# Nanobody design against an ABM domain-containing protein

A single phenylalanine is the only aromatic residue in the helical site considered here, on an ABM domain-containing protein. The rest of the site consists mostly of acidic and aliphatic side chains. Every structure described below was computed, and every conclusion about binding is a prediction rather than a measurement.

Target sequence: MILEIRRYTLHPGQRETFIDFFEEVNRAALREAGMLVFGPMRDLDDPDKVHWFRAFESLEQRDAVKQAFYDGPVWAQEVEPLVMPLIAHFEASVVETTKGFEGFRETPDL

Starting nanobody (VHH): EVQLVESGGGLVQAGGSLRLFCAASGFTVSDGVMAWLRQAPGKRREWVALIFRSGKLYYADSVKDRFTISRDNAKNTVSLQMNSLKPEDTAIYFCARITAKEGALWGQGTQVTVSS

Residues are numbered sequentially along each chain, without an antibody numbering scheme. In the starting model, the nanobody's CDR2 lay against the target's Thr17, Asp20, Phe21 and Glu24, and CDR1 also touched Glu24. CDR3 reached Val25, Ala28, Ala29, Glu78 and Leu82, while the framework met Leu82 and Leu86. Each candidate was built on the current lead, initially this starting design, and compared with it. All substitutions were in the nanobody.

## 1. K56Q

K56Q, in CDR2, was predicted to be harmful. Lys56 had formed a salt bridge with the target's Asp20, and with glutamine the complex could not be modelled reliably. Glutamine can hydrogen-bond but is neutral, so the missing charge was a likely cause.

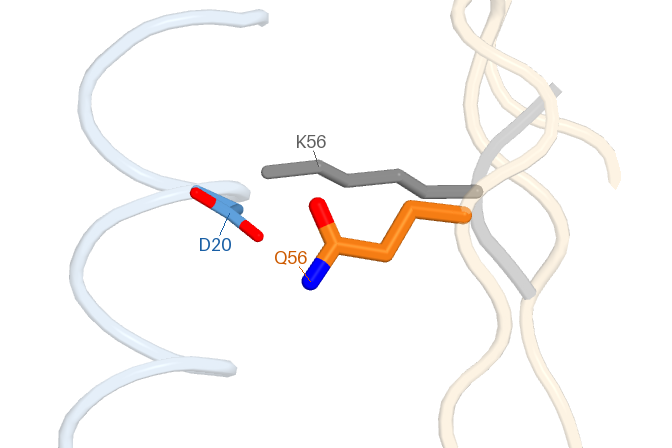
K56Q beside Asp20, with the old side chain in gray, the new one in orange and the target in blue. The close-ups each come from a single predicted structure, whose polar contacts are dashed; only those that persist from model to model count as bonds in the text.

## 2. K56I

K56I also underperformed in silico. Isoleucine offered the target's Asp20 neither a charge nor a side-chain hydrogen bond in place of the salt bridge, and no dependable binding mode emerged.

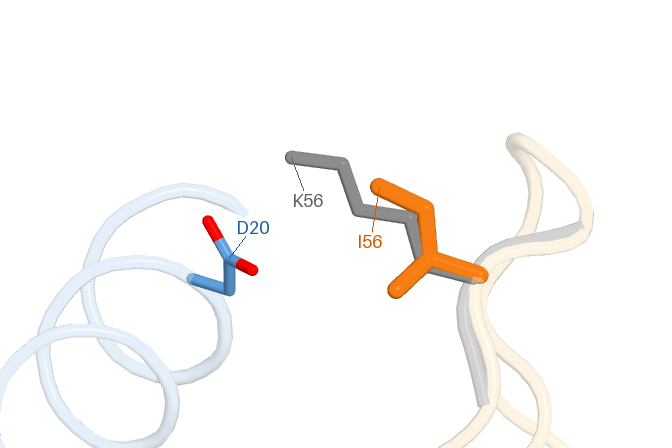
K56I overlaid on the earlier design's pose, near Asp20.

## 3. Y58H

Y58H, in CDR2, came out ahead in the prediction and became the current lead. Tyr58 had packed against the target's Thr17 and Asp20 and hydrogen-bonded to Asp20. Histidine rested against Glu16 and Thr17 and hydrogen-bonded to both Thr17 and Asp20. Its smaller ring, with its polar nitrogens, seemed well matched to this polar stretch.

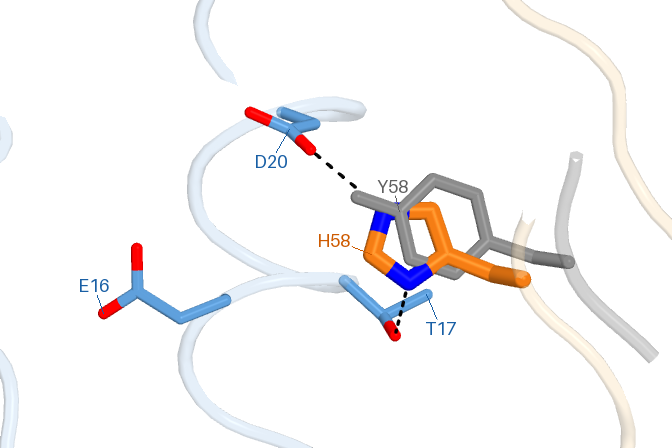
Y58H with the target's Glu16, Thr17 and Asp20.

## 4. A104H

With A104H in CDR3, the candidate was predicted to bind far worse. Ala104 had lain against the target's Glu78 and made a backbone hydrogen bond to it. Histidine left the placement of the nanobody uncertain, perhaps because a ring was too bulky for so close an approach.

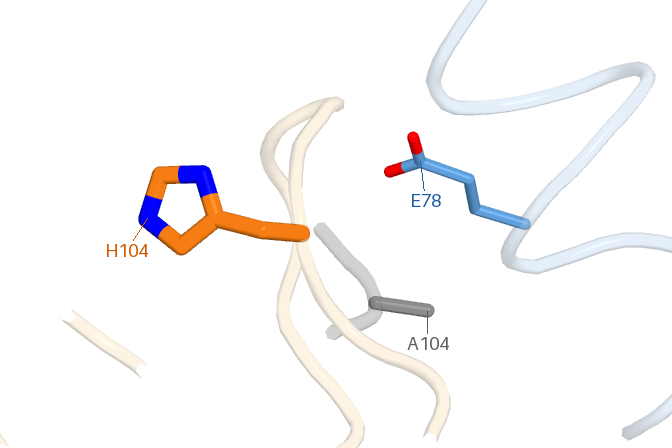
A104H overlaid on the earlier design's pose, near Glu78.

## 5. F52I, H58Y and A104H

Together, F52I, H58Y and A104H fell far behind in the prediction. CDR2's Phe52 had packed against the target's Asp20, Phe21 and Glu24, His58 had hydrogen-bonded to Thr17 and Asp20, and Ala104 had met Glu78. The candidate yielded no trustworthy complex. A104H had caused a large drop alone, so the result said little about the other substitutions.

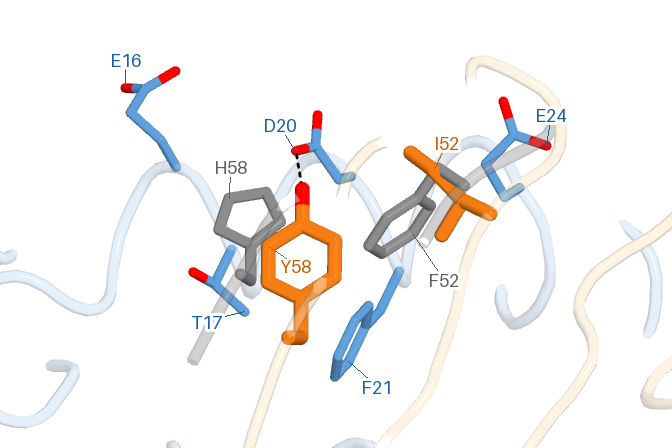
H58Y and F52I with the target's Glu16, Thr17, Asp20, Phe21 and Glu24.

## 6. K101Y

The CDR3 substitution K101Y was inferior by the score. Lys101 had only grazed the target's Glu32, whereas tyrosine packed against it. The added contact did not explain the loss, though a positive charge may have suited this acidic neighborhood better than a ring.

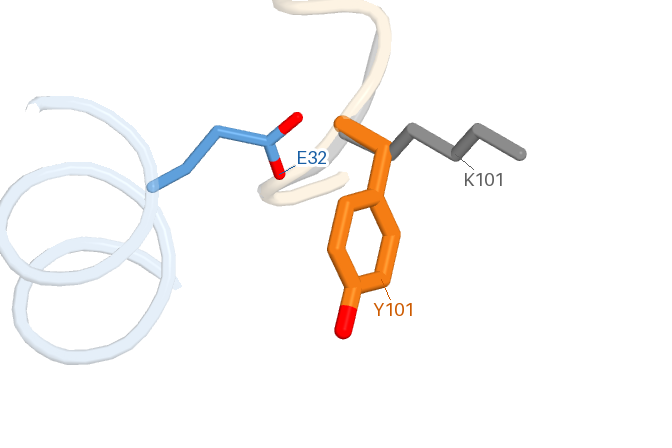
K101Y beside the target's Glu32.

## 7. V33L

V33L, in CDR1, was predicted to be helpful and was carried forward. Val33 had packed against the target's Glu24, and the longer leucine kept that contact while also reaching Phe21. Covering more of the hydrophobic ring was a plausible source of the gain.

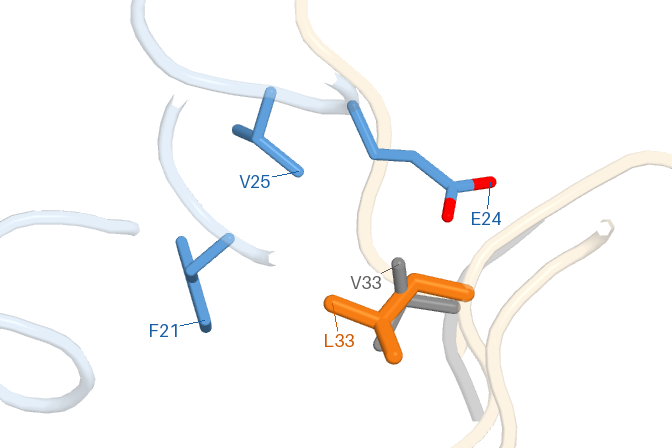
V33L with the target's Phe21, Glu24 and Val25.

## 8. A104G

A104G was predicted to bind worse. In the current lead, Ala104 packed against the target's Glu78. Glycine made a backbone hydrogen bond to that residue but lost the packing, suggesting that a side chain was useful here. Glycine may also have loosened the loop.

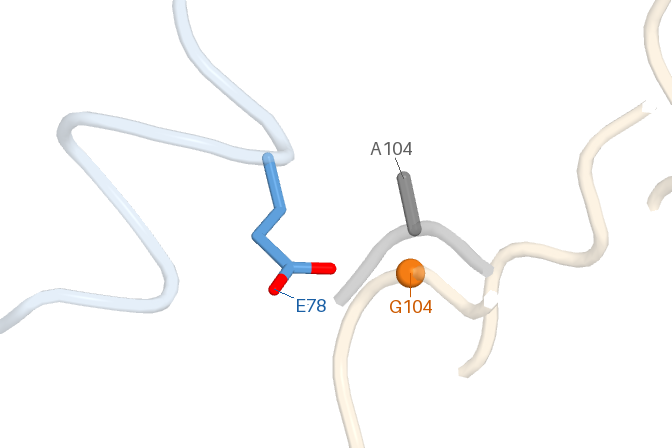
A104G beside the target's Glu78.

## 9. L50G, F52H and R53S

The CDR2 combination of L50G, F52H and R53S underperformed badly in silico. Leu50 had brushed the target's Thr17 and Phe21, Phe52 had covered Asp20, Phe21 and Glu24, and Arg53 had met Glu24 through packing and a backbone hydrogen bond. No convincing arrangement was found afterward. Lost hydrophobic surface near Phe21 was a possible cause, but no single substitution could be blamed.

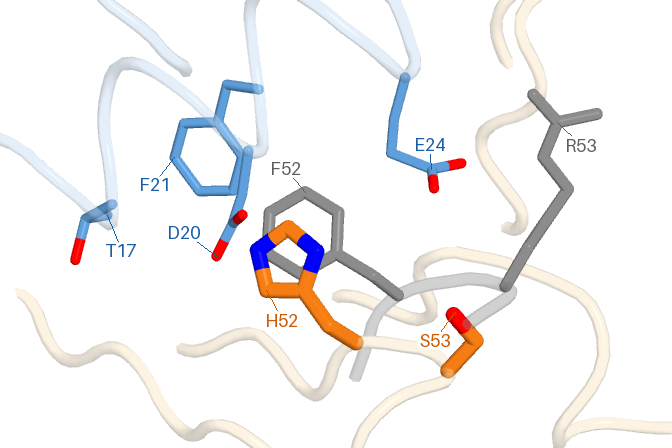
F52H and R53S with the target's Thr17, Asp20, Phe21 and Glu24.

## 10. F52L

F52L came out behind in the prediction. Of Phe52's partners on the target, leucine kept Asp20 and lost Phe21 and Glu24. The nanobody's Ile98 gained a contact with Phe21, apparently without making up the difference. Hydrophobicity alone did not seem to replace a broad, flat ring.

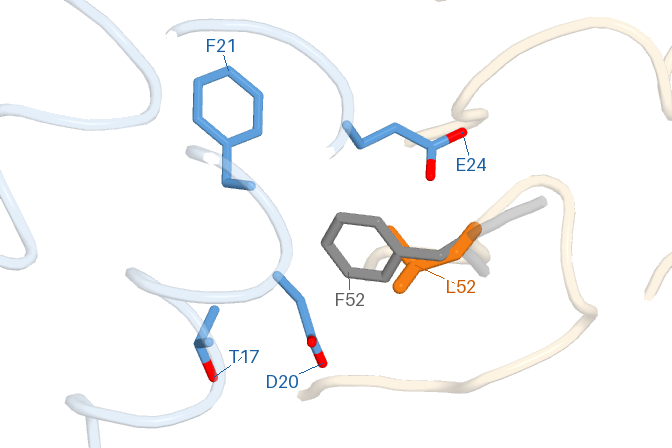
F52L with the target's Thr17, Asp20, Phe21 and Glu24.

## 11. F52N

F52N was predicted to be very harmful. The ring that had spanned the target's Asp20, Phe21 and Glu24 gave way to a short amide, and the complex could no longer be placed with confidence. Besides losing packing, the substitution may have put a polar group against the nonpolar Phe21.

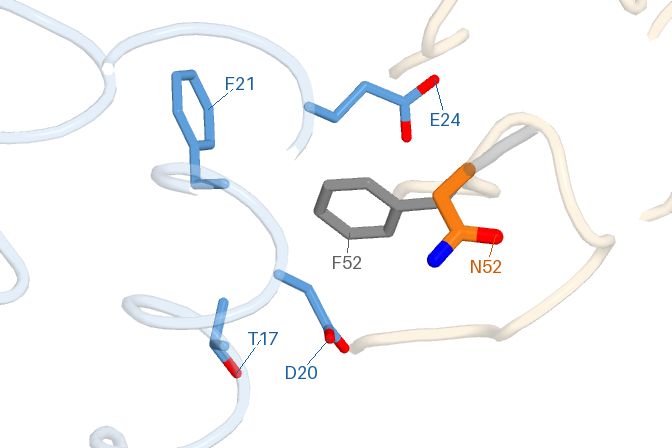
F52N overlaid on the earlier design's pose, near Thr17, Asp20, Phe21 and Glu24.

## 12. A104V

A104V outperformed the current lead in silico and replaced it. Where alanine had only packed against the target's Glu78, valine both packed and made a backbone hydrogen bond. Given the glycine and histidine results, a compact branched side chain probably filled the space without crowding it.

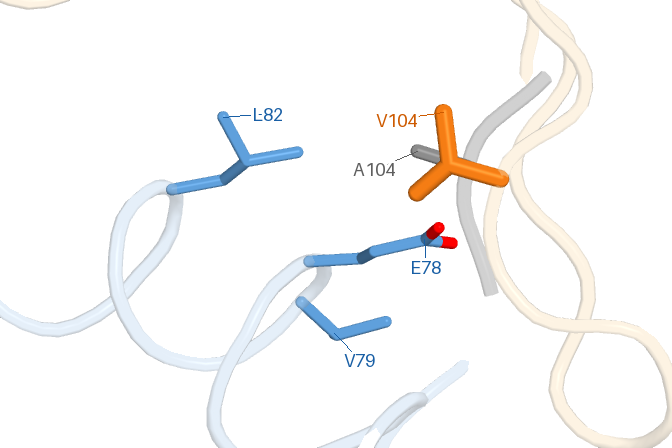
A104V with the target's Glu78, Val79 and Leu82.

## 13. K56R

For K56R, predicted binding was far worse. Arginine preserved lysine's salt bridge to the target's Asp20 and added packing on Glu16, while the nanobody's Phe52 gained Thr17. However, Leu33 lost its backbone hydrogen bond to Glu24, Arg53 its salt bridge to Glu24, and the framework's Trp47 its packing on Thr17. In this background, the larger side chain appeared to disturb the surrounding interface.

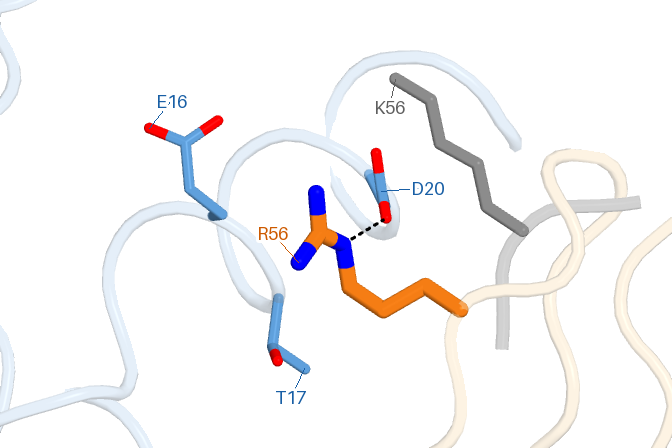
K56R with the target's Glu16, Thr17 and Asp20.

## 14. E102D

E102D, in CDR3, was predicted to be harmless but brought no gain, and was not kept. Glu102 had skimmed the target's Val74, and aspartate skimmed Val74 and Glu78. With such marginal contact, shortening the acid probably mattered little.

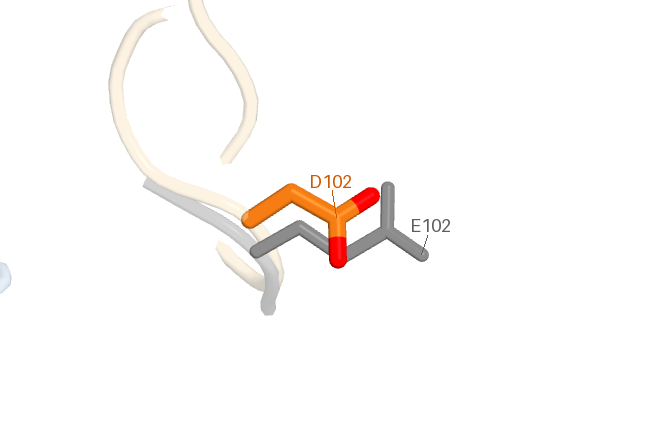
E102D, with no target residue near enough to be drawn.

## 15. A100S

A100S was roughly level by the score, so the current lead stood. Serine sat against the target's Val25, Ala28 and Ala29, just as CDR3's Ala100 had. This small nonpolar patch seemed to tolerate a hydroxyl without rewarding it.

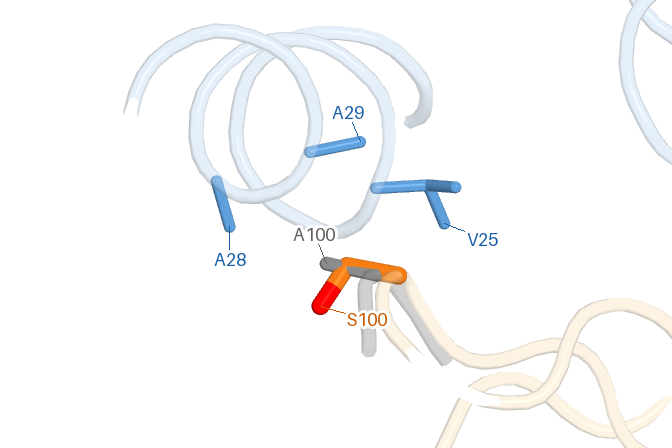
A100S with the target's Val25, Ala28 and Ala29.

## 16. R53S, L57T and H58Y

Combining R53S, L57T and H58Y in CDR2 left the prediction about unchanged, and the set was not adopted. Ser53 kept the backbone hydrogen bond to the target's Glu24, trading arginine's packing and salt bridge for a further hydrogen bond. Position 57 had no lasting contact either way. Tyr58 lost histidine's hydrogen bond to Thr17, kept the one to Asp20, and gained packing on Asp20 and a bond to the Glu16 backbone. Gains and losses may have cancelled.

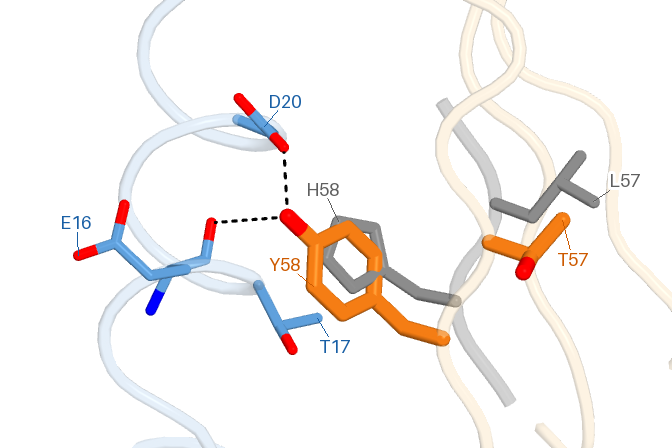
H58Y and L57T with the target's Glu16, Thr17 and Asp20.

## 17. G32D, R53S and K56R

G32D, R53S and K56R together were superior by the score, and all were carried forward. CDR1's Asp32, like the glycine before it, made only glancing contact with the target's Glu24. Ser53 again exchanged packing and a salt bridge for a hydrogen bond to Glu24, retaining the backbone bond. Arg56 kept the Asp20 salt bridge and also packed on that residue, and the nanobody's Leu50 settled against Phe21.

Since K56R alone had been strongly unfavorable in the prediction, its effect evidently depended on context. Removing the nearby Arg53 may have eased crowding or charge repulsion, but the credit could not be divided among the substitutions.

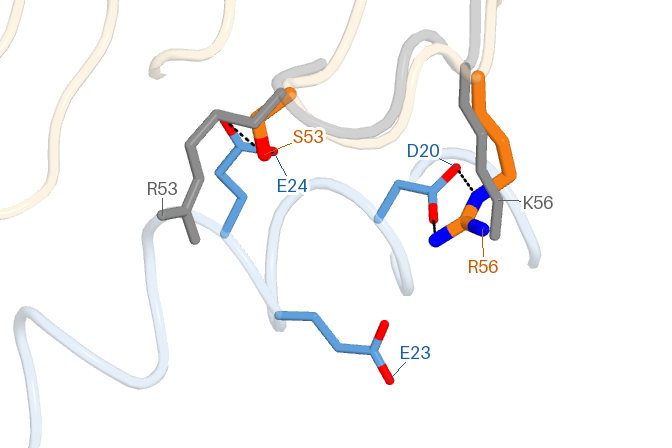
R53S and K56R with the target's Asp20, Glu23 and Glu24.

## 18. F52A

F52A was predicted to bind worse. Alanine retained contact with the target's Asp20 but could not reach Phe21 or Glu24. The nanobody's Trp47 lost its hydrogen bond to the Leu82 backbone and packed on Gln14, to which Tyr59 gained a backbone hydrogen bond. The interface appeared to shift without compensating for the missing ring.

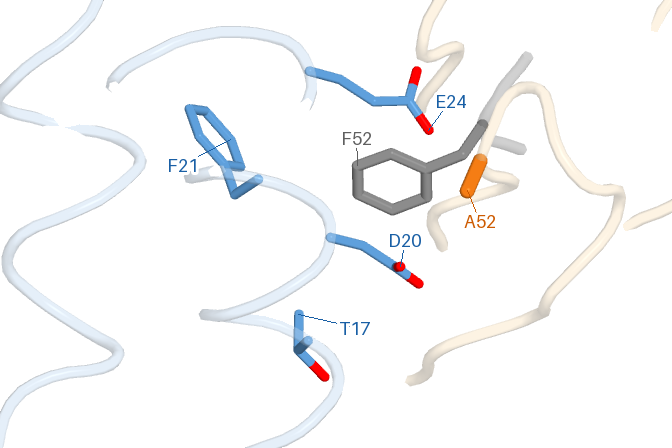
F52A with the target's Thr17, Asp20, Phe21 and Glu24.

## The resulting design and what the target favors

Candidate 17 was the best overall, carrying G32D, V33L, R53S, K56R, Y58H and A104V. It came out far ahead of the starting design in the prediction, with a confidently modelled interface.

Final sequence: EVQLVESGGGLVQAGGSLRLFCAASGFTVSDDLMAWLRQAPGKRREWVALIFSSGRLHYADSVKDRFTISRDNAKNTVSLQMNSLKPEDTAIYFCARITAKEGVLWGQGTQVTVSS

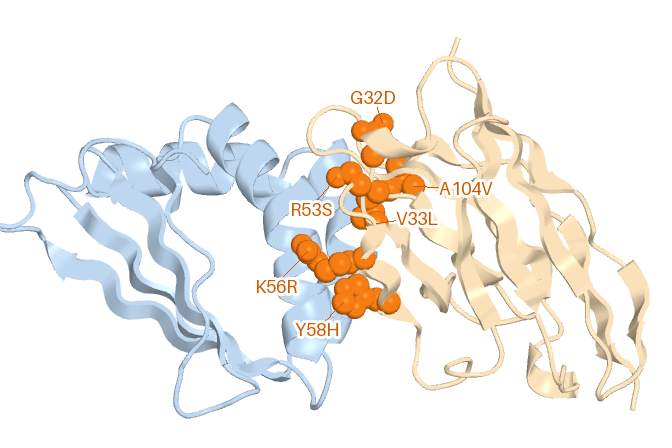
The final complex, with the target in pale blue, the nanobody in pale orange and the side chains that differ from the start as orange spheres.

The predictions favored hydrophobic cover over the target's Phe21, supplied by the nanobody's Leu33, Leu50, Phe52 and Ile98. Phenylalanine was preferred at 52 over every replacement tried, and leucine over valine at 33. Ile98 extended this cover to Val25 and Leu82, a small residue at 100 fitted against Val25, Ala28 and Ala29, and Trp47 contacted Thr17 and the Leu82 backbone.

At the target's acidic residues, the models favored specific partners. Asp20 was best served by a positive charge at nanobody position 56 and by histidine at 58, which also hydrogen-bonded to Thr17. Glu24 could be met with hydrogen bonds from Leu33 and Ser53, without a salt bridge. Glu78 was best matched by a compact valine at 104.

The predictions argued against smaller or polar residues at 52, neutral residues at 56, glycine or histidine at 104, and tyrosine in place of Lys101. They also argued against introducing Arg56 alone, as it was favorable only in the company of Asp32 and Ser53.